# Side-chain replacements in a nanobody against Imm1

The target is the immunity protein Imm1, from Bacillota.

Target sequence: MLMHVVSNQGEFDCRSKDEIETIIRQSTQIPYDDIWLSGEYEYPCLTITLNGADACLHYFLNGDGDFWQSVGTCERVVSFVSGNGAPDFTPENAVITLDQAIQCMRLFFDTLQRPDCIAWRSM

Starting nanobody, numbered sequentially along the chain: EVQLVESGGGLVQPGRSLTLSCAASGFPIILWLAGWYRQAPGKQRELVAAIRYDSLTYADSVKGRFTISRDNAKNSIYLQMNSLRPEDTALYYCAAYDLRRKTWYWGQGTQVTVSS

Modelled complex:
Amino acid sequence: MLMHVVSNQGEFDCRSKDEIETIIRQSTQIPYDDIWLSGEYEYPCLTITLNGADACLHYFLNGDGDFWQSVGTCERVVSFVSGNGAPDFTPENAVITLDQAIQCMRLFFDTLQRPDCIAWRSM
Amino acid sequence: EVQLVESGGGLVQPGRSLTLSCAASGFPIILWLAGWYRQAPGKQRELVAAIRYDSLTYADSVKGRFTISRDNAKNSIYLQMNSLRPEDTALYYCAAYDLRRKTWYWGQGTQVTVSS
Repeated sequence: MLMHVVSNQGEFDCRSKDEIETIIRQSTQIPYDDIWLSGEYEYPCLTITLNGADACLHYFLNGDGDFWQSVGTCERVVSFVSGNGAPDFTPENAVITLDQAIQCMRLFFDTLQRPDCIAWRSM
Repeated sequence: EVQLVESGGGLVQPGRSLTLSCAASGFPIILWLAGWYRQAPGKQRELVAAIRYDSLTYADSVKGRFTISRDNAKNSIYLQMNSLRPEDTALYYCAAYDLRRKTWYWGQGTQVTVSS
């Protein structure tokens, strides 16, 4: 499968989960990132918003408003920086670990389904 | 292709209310950081209110008076402006940030004038 990946590091067409994992791990070393993942079509897509090793995920089934946000696994309050003058994003109870984000990415790569390795909230 | 269209501006007396609307086409606004910016003559454009997923942000000068909302079915965002003041006079822009393309889209703006 070819997966389209958009990151603050650049745009990539990835043929393996390991390539995408490398991009995600590298993005923990920059001030912020919003990573977009999709297959052949724009939907479904998975987004990974990072502040260091803290992540907030969204899964978009379509462009008609069917989407889900990750449910947090800790009580941390994290502000996710938005570039280009946009307001920061501080989600309630939505922060998961980097390892969980990578596991979600790997499942999404294999299935394009909403990953079942974390809890999700319908938005 | 991508288009943001504002409406609802006008001339109103201080203390009154207005509702601004922004209809998006060519993209689903729910996927993006979307919001309202304003620019008064001789000033820099400033954030008024923004919505990203379930997170809302307001400029300090409008907190408690303005409310941003989103209607996913209509692919639109709104700004309810209560207790309007002369300093709210500005050209109000709808804007959205496309996370996939890492770019901003802007509407043409709608004028709000608050004066006696």

All structures and binding effects described here are computed predictions; none has been measured.

## Trial 1: Y53D

Modeling suggests that, upon Y53D in CDR2, the binder loses much of its affinity. In the starting design, which remains the baseline, Y53 rests against target H58, F60, F67 and F89. The variant cannot be placed reliably on the target, plausibly because a short, charged side chain is a poor substitute for a ring among aromatic neighbors.

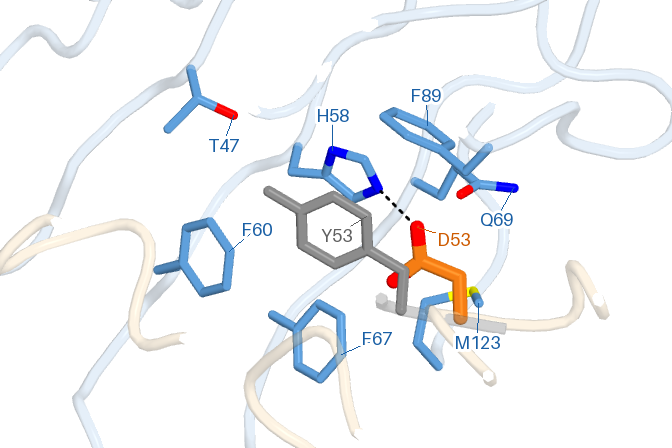
Y53D, with the old side chain gray, the new one orange, and target residues including H58, F60, F67 and F89 blue. Here and below, any dashes link polar atoms that lie close in one sampled model; only those that persist from model to model count as bonds in the text.

## Trial 2: Y53R and S55Y

Following Y53R and S55Y in CDR2, predicted binding is greatly reduced. Arginine replaces the ring in the aromatic cluster, while tyrosine adds bulk where S55 meets target F89. No dependable binding mode emerges. Loss of Y53 is a likely cause, although the two effects cannot be separated.

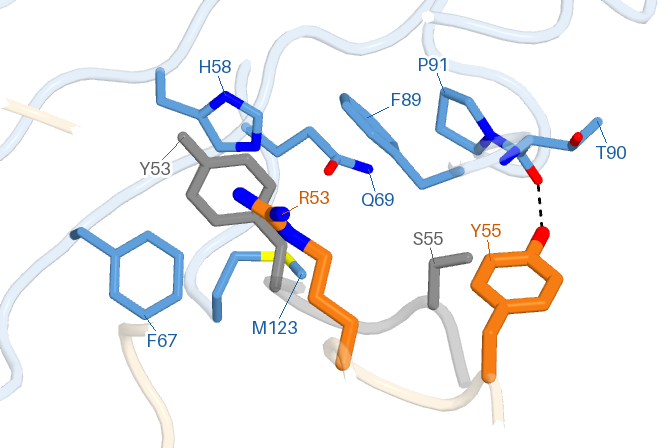
Y53R and S55Y near target H58, F67, F89 and T90.

## Trial 3: T57S

Taken alone, the T57S variant is predicted to bind about as tightly as the baseline. Both side chains at this CDR2 position touch target P87, so the threonine methyl group appears dispensable. The baseline keeps T57.

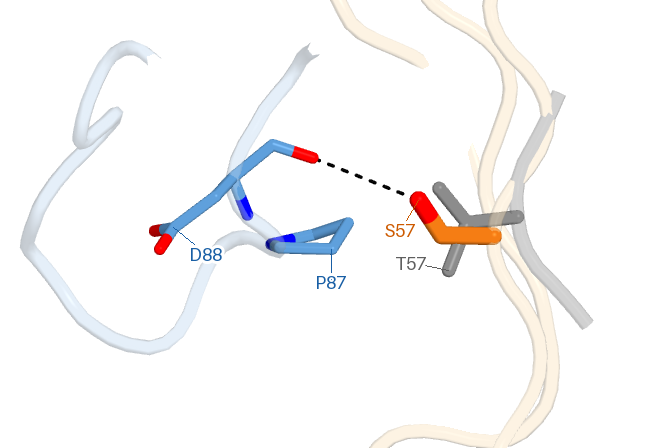
T57S beside target P87 and D88.

## Trial 4: Y53N and R100N

With Y53N and R100N, modeling suggests a large loss of affinity. The baseline uses Y53 against the aromatic cluster and R100, in CDR3, to lie on target W36 and form a salt bridge with target E42. Asparagine offers neither a ring nor a charge, and the variant's placement is uncertain. Either replacement, or both, could be responsible.

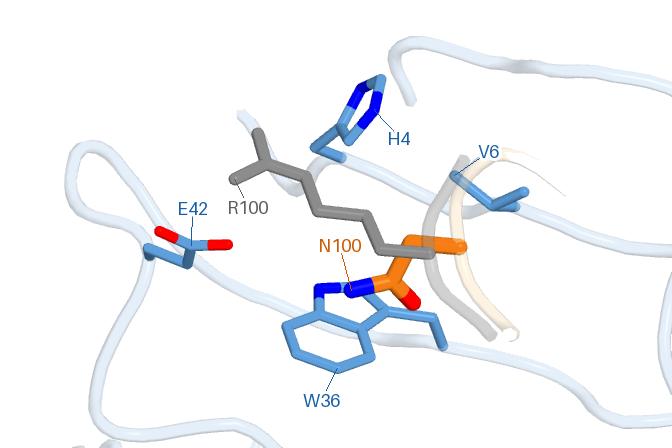
R100N near target W36 and E42, with the variant overlaid on the baseline's pose.

## Trial 5: L99D

Following L99D in CDR3, predicted binding is enhanced, and the variant becomes the baseline. A leucine touching target D34 gives way to a carboxylate close to that like charge, which would ordinarily be unfavorable.

Elsewhere, binder P28 gains contact with target D64 and G65, and binder Y97 with target A86. Binder L33, A50 and K102 lose their respective contacts with target A86, P87 and N8. These mixed changes do not clearly explain the gain.

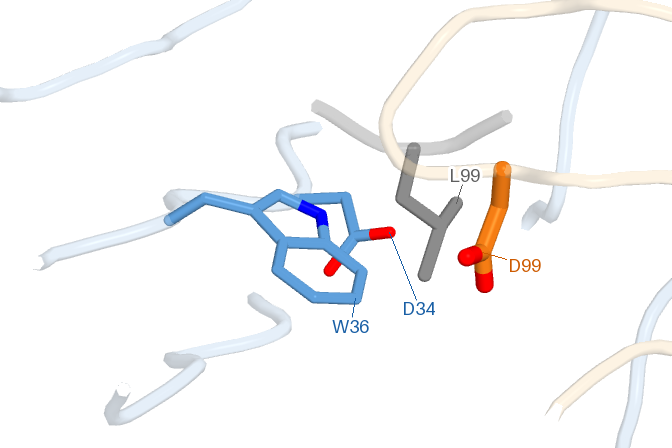
L99D beside target D34 and W36.

## Trial 6: P28L and S55Q

The variant combining P28L in CDR1 with S55Q in CDR2 is expected to bind more tightly than the baseline, and both replacements are carried forward. L28 touches only target D64, whereas proline also reaches target G63 and G65. Q55 keeps serine's contact with target F89 and its hydrogen bond to the target T90 backbone, and the longer side chain now also rests against T90.

Binder framework residue Y37 gains a hydrogen bond to the target G85 backbone, and binder D54 no longer sits near the like charge of target E92. Neither replacement can be credited alone.

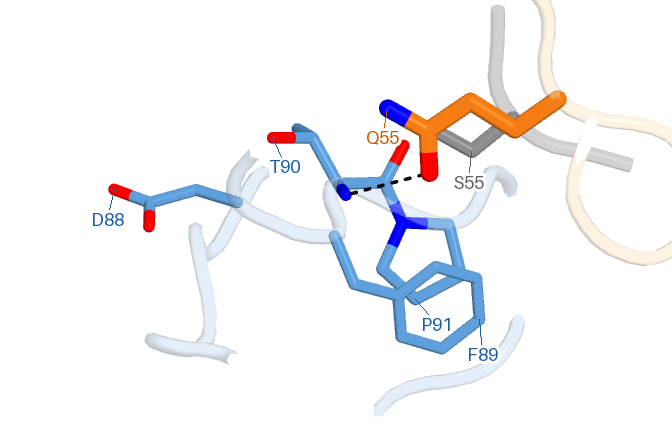
S55Q beside target F89 and T90.

## Trial 7: R100M

Modeling suggests that, upon R100M, the binder loses affinity. In this baseline, R100 lies against target W36 and E42, forms the salt bridge, and donates hydrogen bonds to target S38 and the E42 backbone. Methionine preserves the packing but none of the polar interactions, which implies that a long, flexible chain is not enough.

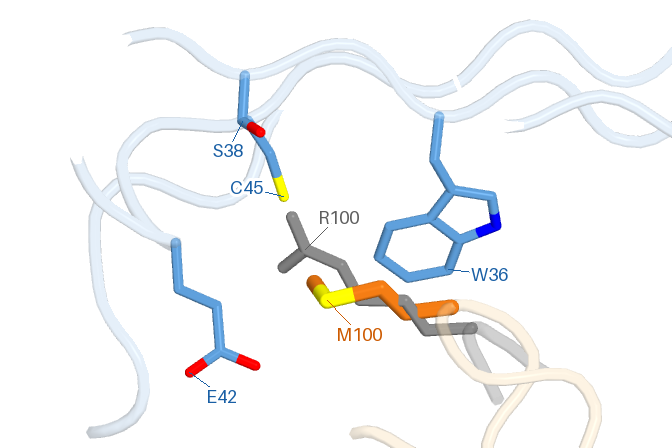
R100M among target W36, S38 and E42.

## Trial 8: R100W

Following R100W, computed binding is sharply reduced. Of arginine's target partners, tryptophan retains only W36. New contacts elsewhere, including a salt bridge from binder R52 to target D34, do not compensate. Losing even the packing against target E42 may explain why the rigid indole fares worse than methionine. R100 stays.

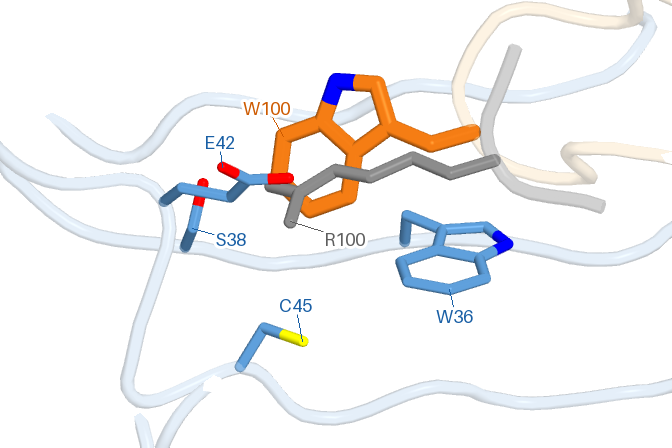
R100W among target W36, S38 and E42.

## Trial 9: D99L

Taken alone, the D99L variant is predicted to bind more tightly than the baseline, and it takes that role. The restored leucine only grazes target D34 and W36, but removes the negative charge beside D34.

Relief of repulsion cannot be the whole explanation, because the opposite replacement is favored in trial 5. The preference may depend on L28 and Q55, introduced in between, or reflect variability in the predictions.

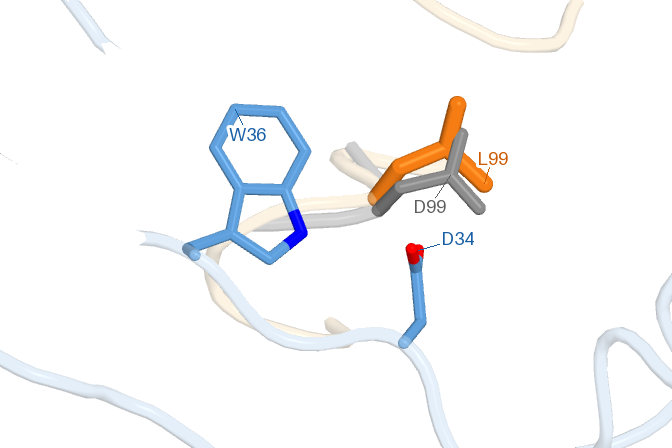
D99L beside target D34 and W36.

## Trial 10: R101S

Modeling suggests that, upon R101S in CDR3, the binder roughly retains its affinity. The salt bridge from R101 to target E42 disappears, and serine finds no lasting partner. Binder Y97 gains hydrogen bonds to the target backbone at S82 and G83, while binder Y37 and R100 lose theirs at G85 and E42. This salt bridge seems dispensable, but the baseline is unchanged.

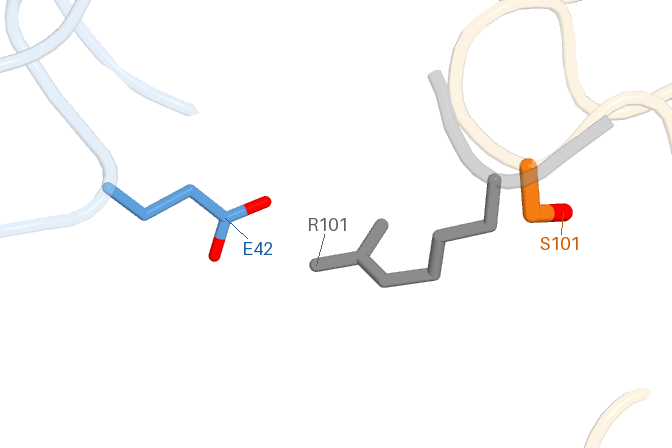
R101S near target E42.

## Trial 11: R52Q and L99I

Following R52Q in CDR2 and L99I in CDR3, predicted binding is reduced. Q52 keeps contact with target F89 but trades arginine's hydrogen bond to target S82 for packing and a backbone hydrogen bond at target P87. I99 sits more closely against target D34 and W36 than leucine does.

The binder also shifts: its K102 gains contacts, while its I30 and L31 leave target F67. That lost nonpolar packing may outweigh the gains, though neither replacement can be singled out.

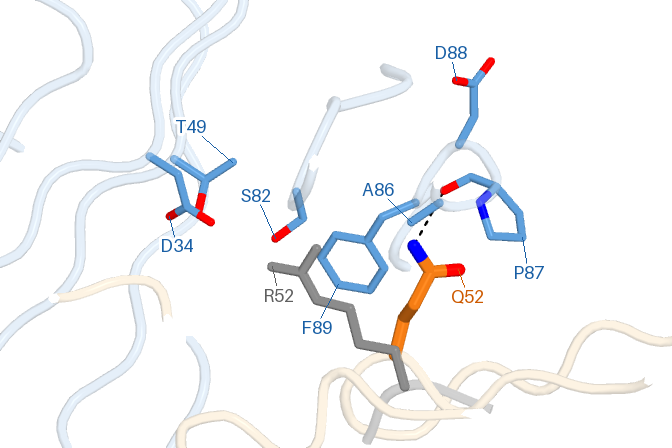
R52Q near target S82, P87 and F89.

## Trial 12: L31I

On its own, L31I in CDR1 is expected to make binding far weaker than in the baseline. Leucine fits against target F60, G63 and F67, whereas isoleucine merely brushes target G65. Binder I30 and L33 also lose their respective contacts with target F67 and P87, although binder W32 reaches target F60. Since the two isomers are similarly hydrophobic, branching nearer the backbone probably spoils the fit.

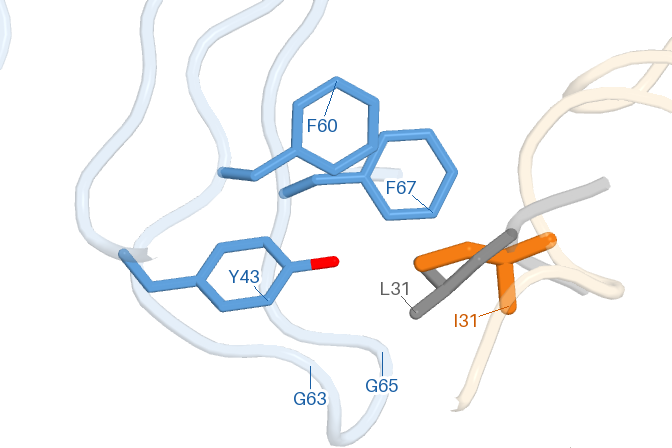
L31I near target F60, G63, G65 and F67.

## Trial 13: K102S

Upon K102S in CDR3, the binder's modeled affinity stays about the same. In this baseline, K102 forms a hydrogen bond to target N84 through its own backbone. Serine preserves that bond, which probably explains the tolerance. The baseline keeps lysine.

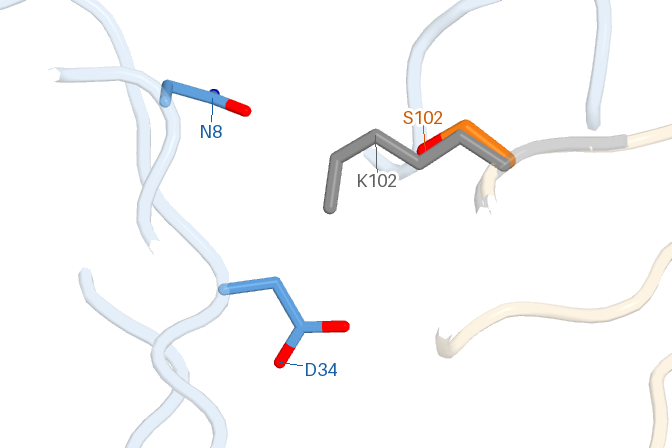
K102S near target N8 and D34.

## Trial 14: L33P

Following L33P in CDR1, predicted binding falls steeply. Leucine rests on target P87, but proline makes no persistent contact, and the backbone hydrogen bond from binder K102 to target N84 also disappears. Proline, with its restricted geometry and lack of an amide hydrogen, may additionally distort the binder's backbone.

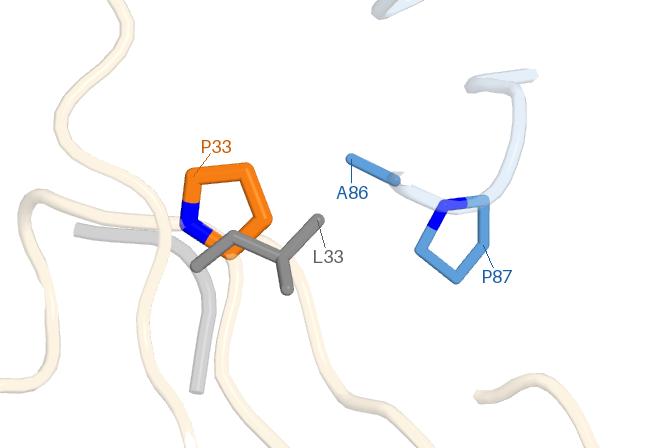
L33P beside target A86 and P87.

## Trial 15: R52Y and Y97S

The variant carrying R52Y and Y97S is predicted to bind far less tightly than the baseline. Y52 touches target S82 and F89 but lacks arginine's hydrogen bond. In CDR3, the small S97 gives up tyrosine's packing against target N84 and A86. Binder L28 and L31 also lose contact with target D64 and F67, respectively. The share due to each replacement is unresolved.

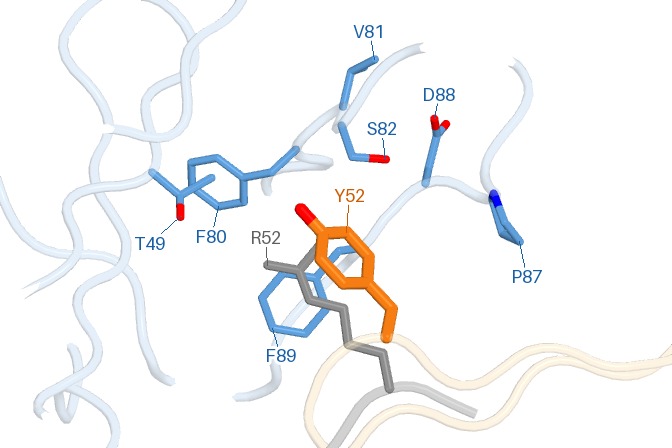
R52Y near target S82, P87 and F89.

## Trial 16: T57Y

Modeling suggests that, upon T57Y, the binder loses affinity. Tyrosine keeps the contact with target P87 and adds packing and a backbone hydrogen bond at target D88. However, binder Y97 leaves target N84 and A86, and binder K102 exchanges its bond to target N84 for bonds to target N8 and D34. As serine is tolerated here, the larger ring may gain local contacts at the expense of CDR3's fit.

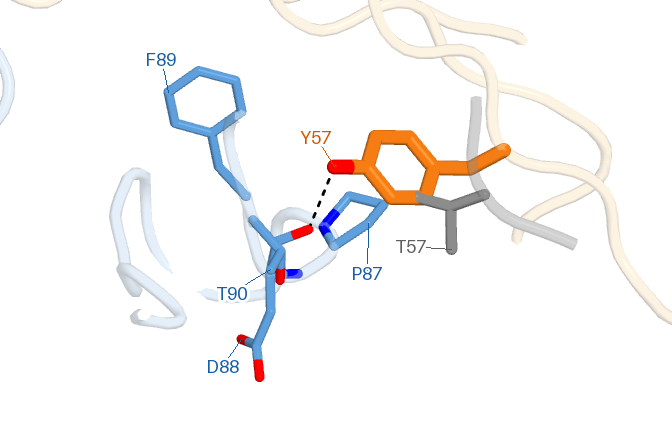
T57Y beside target P87 and D88.

## The final design

The best design overall is the baseline from trial 9, which is predicted to bind far better than the start and has a confidently modeled interface. Because position 99 returns to leucine, it differs from the start only by P28L and S55Q.

Final sequence: EVQLVESGGGLVQPGRSLTLSCAASGFLIILWLAGWYRQAPGKQRELVAAIRYDQLTYADSVKGRFTISRDNAKNSIYLQMNSLRPEDTALYYCAAYDLRRKTWYWGQGTQVTVSS

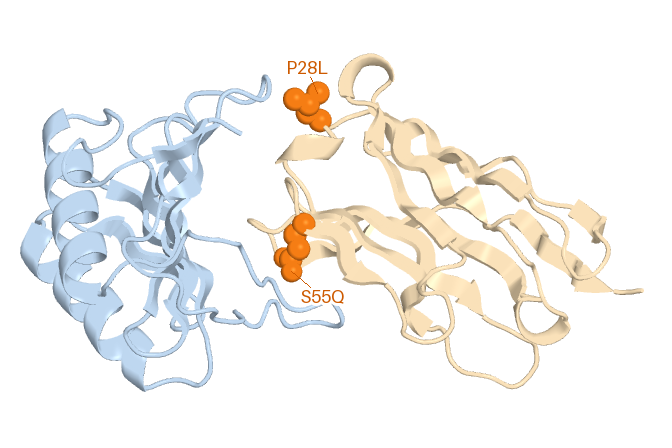
The final complex, with the target pale blue, the binder pale orange, and the P28L and S55Q side chains as orange spheres.

## What Imm1 wants from a binder

The predictions favor well-fitted nonpolar groups against the target's aromatic surface of H58, F60, F67 and F89. The binder supplies a tyrosine ring at 53 and leucine at 31, supported by I30. At target W36, S38 and E42, they favor arginine at binder position 100, which combines packing, hydrogen bonding and positive charge.

Along the target loop from S82 to T90, the favored binder places leucine at 33 against target P87 and a small residue at 57. Binder R52 and Y97 are worth keeping, as is the combination of L28 and Q55, although the evidence for these comes from paired replacements. Binder positions 101 and 102 each tolerate serine, and 99 shows no consistent preference.

The predictions disfavor nonaromatic polar residues at binder position 53, isoleucine at 31, proline at 33, tyrosine at 57 and uncharged replacements at 100. They also caution against new local contacts that come with lost packing elsewhere in the interface.